# Side-chain changes in a minibinder against a Panagrolaimomorpha DB domain

## The starting design

The starting design was a 73-residue, three-helix minibinder set against a Panagrolaimomorpha protein containing a DB domain, a domain of unknown function. All structures and binding outcomes described here were computed, not measured.

Target sequence: MLKRPVSSLLNPNQKLDLCCRKQGVSPVCQTMCNFDTFSDKSLVNAFLTNQCPGNQLGQAFDCATTKADHSECCIRKNVHAFNNGQCLPFCRTHVPTPPNAFEYLACLQVFESIKGCYREYQTSNPNLFGD

Starting design: MTEEQEELLEALRKFERSLEAMRGSFSPEQLKHYEKLREEFPEIEEFIRTNDSELAKELVAVAILIYLMQLRQ

Folding the sequences together gives this model.
């Protein structure tokens, strides 16, 4: 059996923080680089206050999701049962989401469950940089 | 309108201008997604003016999330 990488000793928040640091995400945008402080409300606030200039919101989001397919976890958390699977696109972070903000408004009700899947994935898997 | 609603409208308009400034760099698939998102902005602005500020913030959060899912590649 292959040995786990040294980075497997990091917890999900540490993997997210390190990914953001390697991407060059600035200190003022660090709210997006922690699963306990990243939320729909903090996302809007970071955008309103220009705390995440340039592509930094996208970089932090990619660090959080690892661009992975989280469908298996989302199904375990019953995300698929909400509104006939309407919110599963946010679990499929490896492919583009169809546009239409009004269509997905209700998905904020399950966003914390979906974010929990992003966090759970990083318990056992490396971040984008292999950490 | 409340101060929160005015701030949210300003943020959405800044977001719209930022996307329009990047339009020339979009791939064909990104441009398709951008045009659909652009068509929603007048409706999102009206929603902000006519609804509770907390519900309006939720719609803006979703719009940003869709952008992050659509235009990041």
């Amino acid at each position: 059996m292959l040995k786990r990488p040294v980075s497997s000793l990091l917890n999900p928040n540490q993997k997210l923080d390190l990914c953001c640091r390697k991407q060059g995400v600035s200190p003022v945008c660090q709210t997006m680089c922690n699963f306990d402080t990243f939320s729909d409300k903090s996302l809007v606030n970071a955008f309103l206050t220009n705390q995440c200039p340039g592509n930094q919101l996208g970089q932090a989001f990619d660090c959080a999701t690892t661009k992975a397919d989280h469908s298996e976890c989302c199904i375990r958390k019953n995300v698929h049962a909400f509104n006939n699977g309407q919110c599963l696109p946010f679990c499929r972070t490896h492919v583009p989401t169809p546009p239409n903000a009004f269509e997905y408004l209700a998905c904020l009700q399950v966003f914390e469950s979906i974010k929990g899947c992003y966090r759970e994935y990083q318990t056992s898997n490396p971040n984008l940089f292999g950490d | 309108m409340t101060e929160e609603q005015e701030e949210l409208l300003e943020a959405l308009r800044k977001f719209e201008r930022s996307l329009e400034a990047m339009r020339g760099s979009f791939s064909p698939e990104q441009l398709k997604h951008y045009e659909k998102l652009r068509e929603e902005f007048p409706e999102i602005e009206e929603f902000i003016r006519t609804n509770d500020s907390e519900l309006a913030k939720e719609l803006v959060a979703v719009a940003i999330l869709i952008y992050l899912m659509q235009l990041r590649q």

Helix 3 lay along a largely hydrophobic target surface that included L43, F61, F90, L105 and L108, and the binder's R72, just beyond it, formed a salt bridge with target D62. Helix 1 rested on target F47 and L48, while helix 2 met the target from P99 to F102. Each variant was made from, and compared with, the best design at that point, called the current lead.

## The flanking helices and the C-terminal end

The first variant was K14R/Q70M. Binder K14 had no lasting contact, whereas Q70 lay against target T97 and P99. The pair was predicted to be an improvement and became the current lead. R14 only grazed target L48, M70 brushed P96, and binder I66 now reached target P99. These light contacts did not reveal which change mattered.

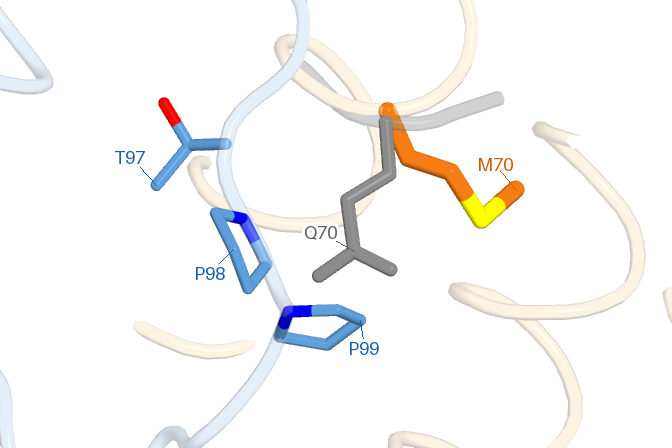
Q70M beside target T97, P98 and P99, with the old side chain gray, the new one orange and target residues blue. Throughout, dashed lines are the polar contacts of just the one model drawn; only those that persist from model to model count as bonds in the text.

A11L enlarged an alanine in helix 1 that sat against target F47 and L48. Its predicted effect was to reduce binding sharply, and the lead was kept. No reliable bound arrangement emerged, perhaps because the helix lay too close to the target to admit a leucine.

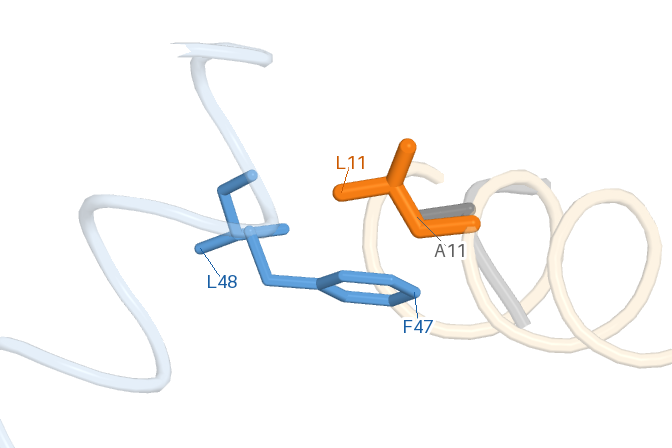
A11L with target F47 and L48.

F47Y added a hydroxyl to the binder's own F47, which rested on target F102. Modelled binding was enhanced, and the change was carried forward. Y47 preserved that aromatic contact, while binder M69 gained a backbone-to-backbone hydrogen bond with target T97. Tyrosine may suit a partly exposed site, although the contacts gave no direct explanation.

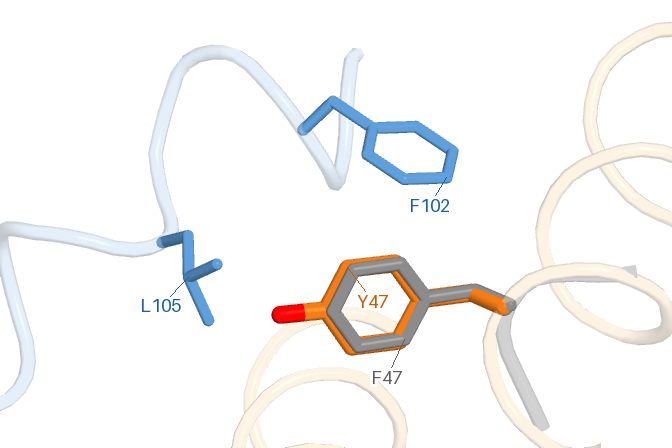
Binder F47Y with target F102 and L105.

E43K/R72K altered two charged residues. Binder E43 touched target F102, and R72 supplemented its salt bridge with packing and hydrogen bonds around target T65 and T93. According to the prediction, the variant bound worse than the current lead, and it was dropped. K43 still met F102. K72 retained the salt bridge but lost target V95, P96 and the bond to the T93 backbone. Binder E40 also lost its bond to the backbone of target A101, so the charge reversal nearby may have been at fault.

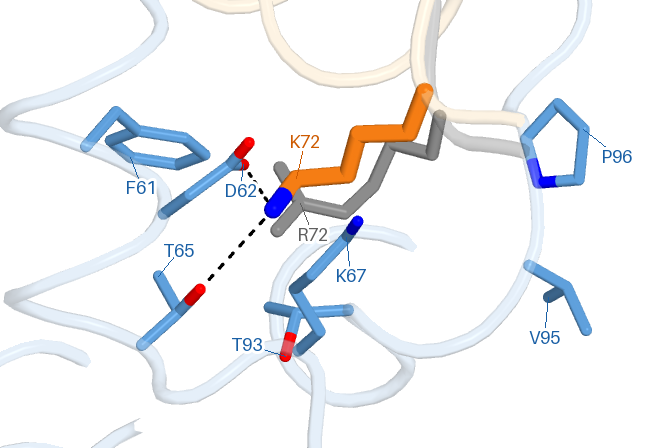
R72K among target F61, D62, T65, K67, T93, V95 and P96.

L8D/E40Q/M70F involved all three helices. Binder L8 touched target L48, E40 hydrogen-bonded to the A101 backbone, and M70 skimmed P96 and T97. Versus the current lead, this was probably a much weaker binder, and it was set aside. The complex could not be modelled with confidence. Placing a charge beside a target leucine was one plausible cost, inseparable here from the other changes.

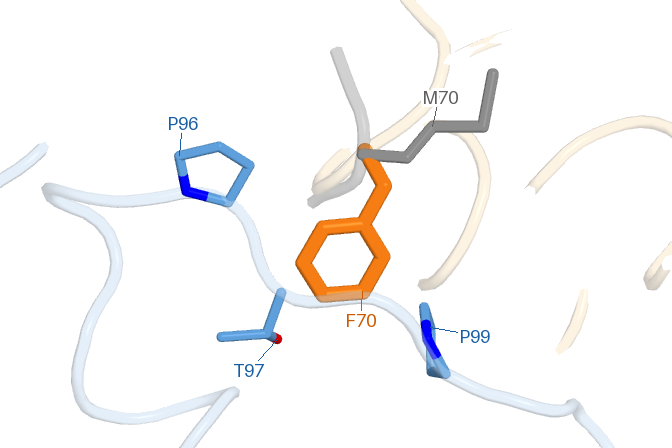
M70F with target P96, T97 and P99.

## The hydrophobic face of helix 3

I64L rearranged a side chain lying against target L43 and F47. After this change, the predicted affinity was higher, and the variant took the lead. L64 had the same partners, and the backbone bond between binder M69 and target T97 disappeared. Leucine's greater helix propensity, or a better fit of its branch, may have accounted for the gain.

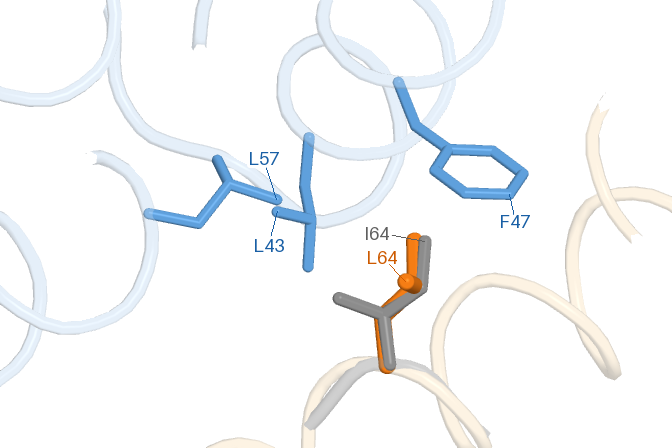
I64L with target L43, F47 and L57.

A61M/L68I changed binder A61, which faced target D40, and L68, which met target L57 and F61. It was likely a major setback and was not retained. M61 additionally reached target L43, V44, L108 and F111, I68 added G58, and binder R72 lost target P96. More contact evidently need not mean a better fit: the methionine may have crowded the interface, or isoleucine may have suited its site poorly.

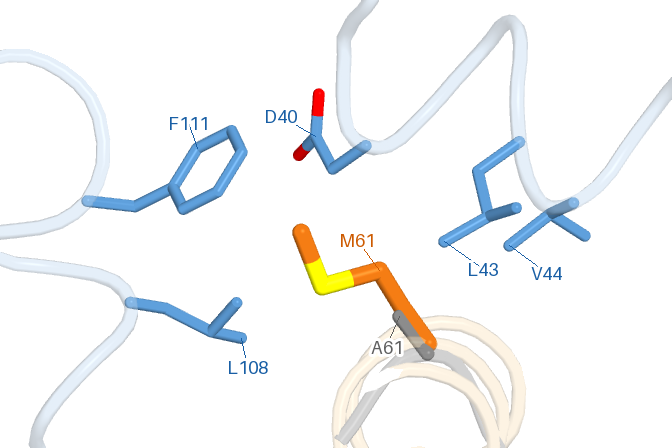
A61M among target D40, L43, V44, L108 and F111.

L59V/L64I/I66L exchanged aliphatic residues. Binder L59 covered target A101, F102 and L105, L64 met L43 and F47, and I66 lay among F90, P99, A101 and Y104. The computed effect was to reduce binding, leaving the lead unchanged. V59 reached only F102, I64 kept the same partners, and L66 added N100. The shorter reach at 59 and the reversal of I64L were both plausible causes.

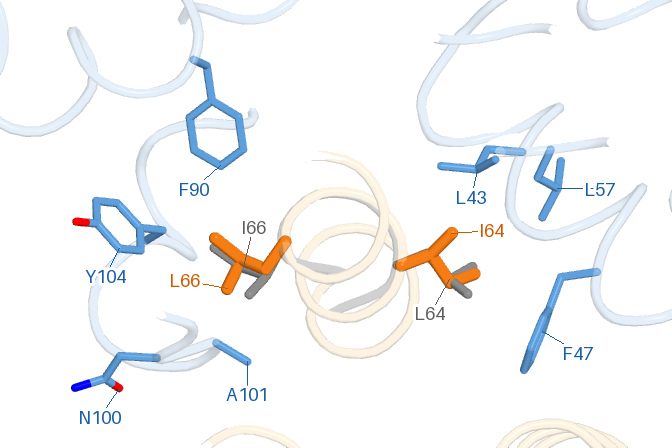
I66L and L64I with target L43, F47, L57, F90, N100, A101 and Y104.

A11G/L55A/V60F shrank two side chains and enlarged another. Binder A11 rested on target F47 and L48, L55 had no regular partner, and V60 touched F47. Predicted binding was enhanced, and all three changes entered the lead. G11 made only faint contact and A55 stayed clear, but F60 spanned both F47 and L48. Binder R14 now lay on target F47 and hydrogen-bonded to the backbones of F47 and L48, while binder K57 left target V44. Glycine may have made room for the ring and the arginine, though no change was tested alone.

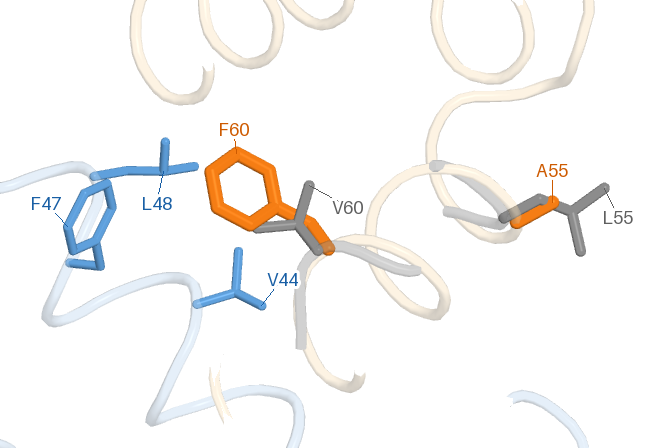
V60F and L55A with target V44, F47 and L48.

L68W put tryptophan where binder L68 nestled among target L43, L57 and F61. According to the prediction, it bound far worse than the current lead, and it was discarded. W68 met G58 and F61 but neither leucine. Neighboring contacts also shifted, with binder L64 losing target V44 and M69 losing T93. The indole was probably too large for the leucine's recess.

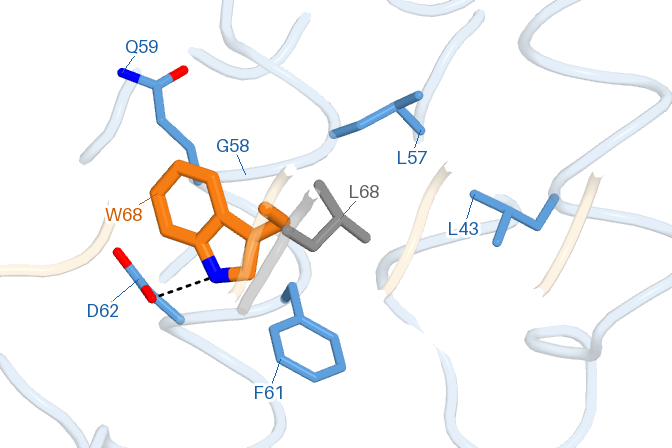
L68W with target L43, L57, G58, Q59, F61 and D62.

## The polar edges and adjoining packing

R72N replaced the binder arginine that paired with target D62, hydrogen-bonded to T65 and the T93 backbone, and touched K67. Versus the current lead, it was probably about as good a binder, so the lead stood. N72 kept K67 and the T93 backbone bond but lost the salt bridge and the T65 bond, and binder E40 lost its bond to target F102. The salt bridge apparently contributed little, as is common for exposed ion pairs.

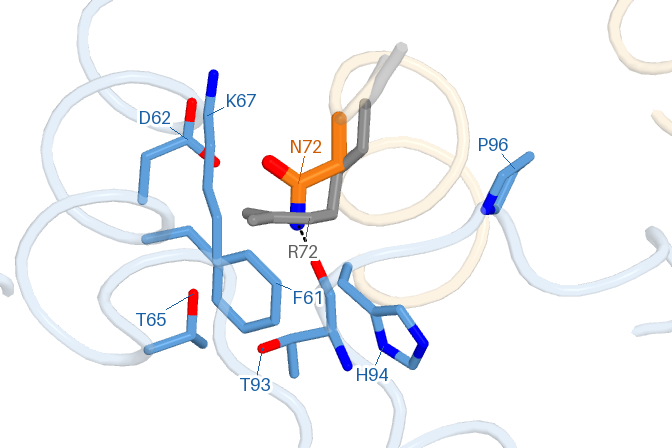
R72N with target F61, D62, T65, K67, T93, H94 and P96.

E40I/E43D/A63G centered on helix 2. Binder E40 hydrogen-bonded to the backbones of target A101 and F102, E43 lay on F102, and A63 in helix 3 grazed A101. After these changes, the expected affinity was much lower, and none was kept. The binder shifted, none of the new residues held a contact, and binder R14, K36 and I44 lost packing. Isoleucine cannot replace a carboxylate's hydrogen bonds, and glycine may also have loosened helix 3.

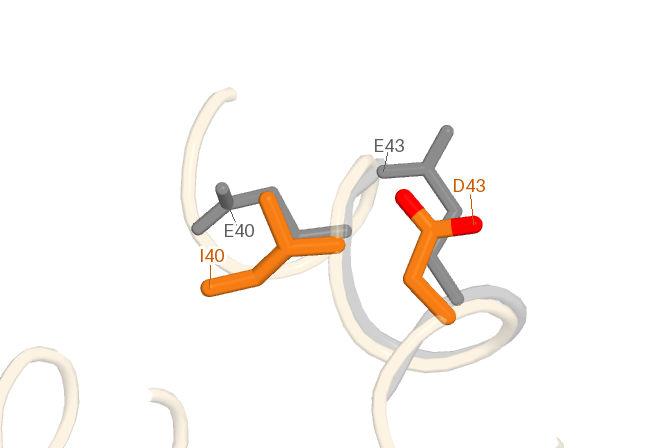
E40I and E43D, with the old binder laid onto the new pose and no target residue near enough to draw.

E58F placed an aromatic ring where binder E58 leaned on target L108. It was likely a severe setback and was not adopted. The model found no convincing placement for the binder. Despite the hydrophobic neighbor, this site may have needed a flexible or polar side chain.

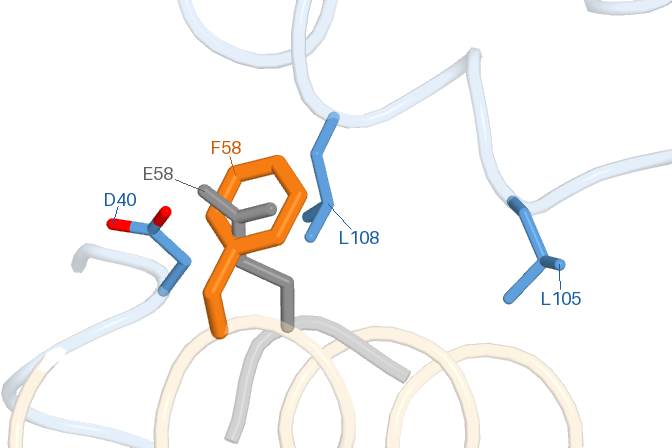
E58F with target D40, L105 and L108.

Y47V/A61F/R72N changed binder Y47, on target F102, A61, facing D40, and R72, paired with D62. The predicted effect was a steep reduction in binding, and the lead remained. V47 still touched F102, N72 kept only K67, and F61 extended to target L43, L108 and F111 as binder V62 lost L108. Since R72N alone had been neutral, the likelier causes were bulk at 61 or the missing ring at 47.

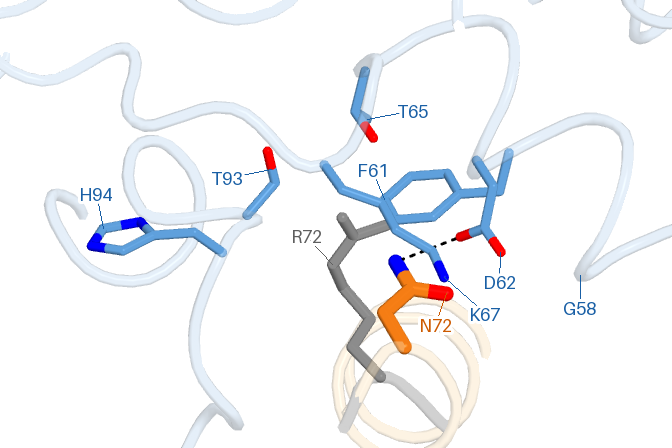
R72N with target G58, F61, D62, T65, K67, T93 and H94.

I44K/L64M/L68V altered binder I44, on target F102, together with L64 and L68, which covered target L43, V44, F47, L57 and F61 between them. Modelled binding was greatly diminished, and the variant was dropped. No dependable complex was obtained. A charge at a hydrophobic site and a shorter side chain at 68 could each have weakened the packing.

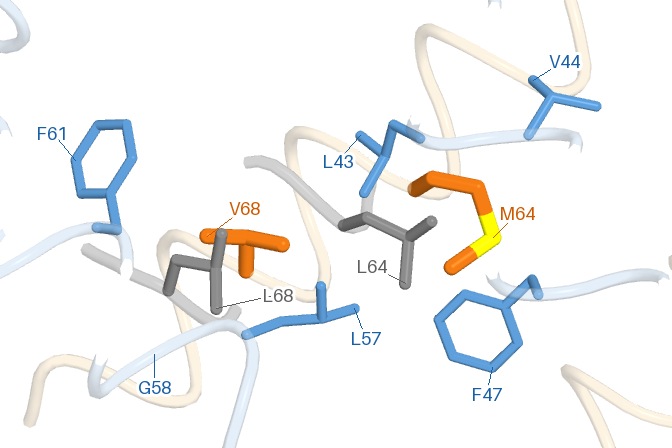
L68V and L64M with target L43, V44, F47, L57, G58 and F61.

K36L removed the charge from a binder residue resting on target P99. According to the prediction, it bound much like the current lead, which was retained. L36 also lay on P99, suggesting that lysine's aliphatic stem and leucine served equally well.

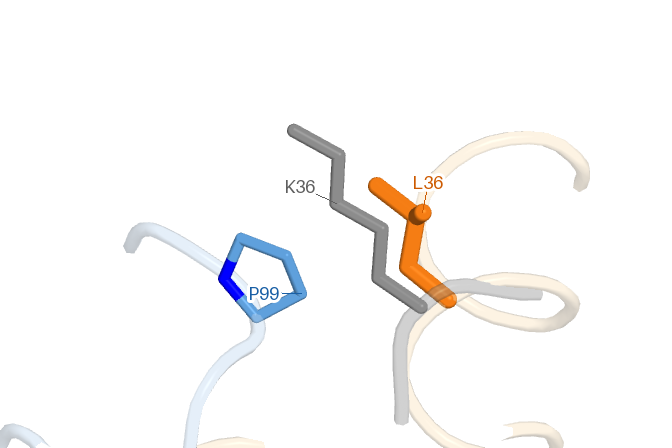
K36L beside target P99.

## Helix 3 and its flanking contacts

A61L/M69T changed binder A61, opposite target D40, and M69, which lay among target F61, F90, T93 and T97. Versus the current lead, it was probably a far weaker binder, and it was rejected. L61 added target L43, V44 and L108. T69 hydrogen-bonded to T97 but lost the other partners. The new bonds apparently could not offset the loss of methionine's packing, crowding at 61, or both.

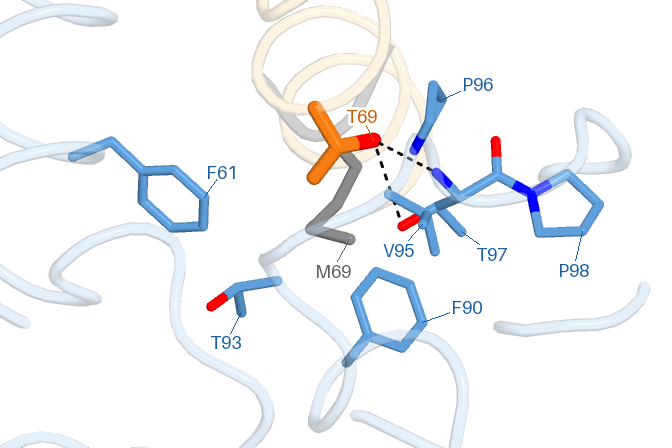
M69T with target F61, F90, T93 and V95 through P98.

E40Q/F60L/L65A changed binder E40, bonded to the backbones of target A101 and F102, F60, on F47 and L48, and L65, on L43 and F111. Afterwards the computed affinity was much lower, and the lead held. Q40 bonded to the P99 and A101 backbones, L60 traded F47 for V44, and A65 only skimmed L43 and F90. Binder R14 also lost its packing on target F47. A cavity at 65 and poorer coverage of F47 were plausible contributors.

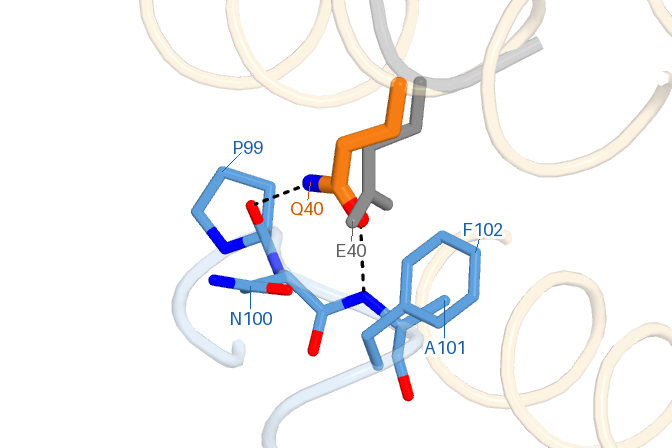
E40Q with target P99, N100, A101 and F102.

R14K/F60I changed two binder residues at target F47 and L48, where R14 bonded to the backbone and F60 covered the side chains. It was likely a setback and was not carried forward. K14 made no lasting contact, and I60 touched V44 and F47 but not L48. Lysine presumably could not reproduce the guanidinium's hydrogen bonds, though the loss of the ring may have mattered too.

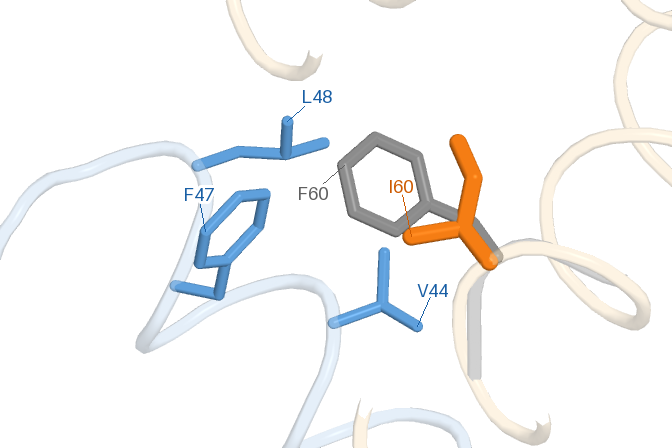
F60I with target V44, F47 and L48.

## The resulting interface

The best design overall carried A11G/K14R/F47Y/L55A/V60F/I64L/Q70M. It was predicted to bind far better than the starting design, with a confidently modelled interface.

Final design: MTEEQEELLEGLRRFERSLEAMRGSFSPEQLKHYEKLREEFPEIEEYIRTNDSEAAKELFAVALLIYLMMLRQ

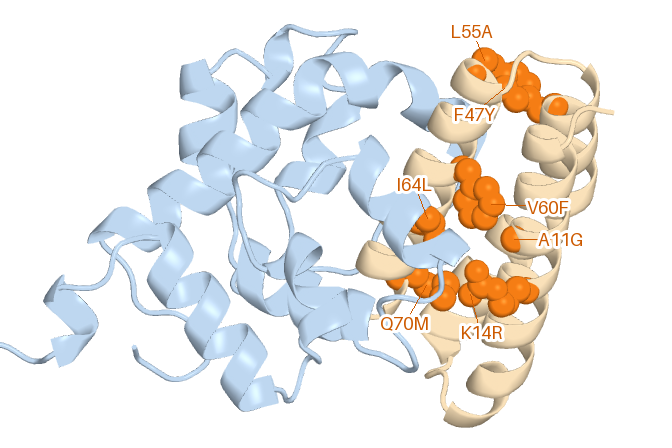
The final complex, with the target pale blue, the binder pale orange and side chains that differ from the start as orange spheres.

The predictions favored a closely fitted aliphatic face on binder helix 3, formed by L59, V62, L64, L65, I66, L68 and M69. Leucine was preferred to isoleucine at 64 and to tryptophan at 68, and alanine at 61 outperformed every variant with a larger residue there, though these all carried other changes. Against target F47 and L48, the favored combination was a very small residue at binder position 11, arginine at 14 and phenylalanine at 60. Around target A101 and F102, it was glutamate at 40 to bond with the backbone, a hydrophobic residue at 44 and tyrosine at 47.

Binder positions 36 and 72 were more permissive, and the salt bridge to target D62 appeared dispensable. The predictions argued against added bulk at 11, 61 or 68, phenylalanine at 58, and combinations that shortened L59, L65 or M69. Throughout, side chains that fitted the available space were favored over those that merely touched more of the target.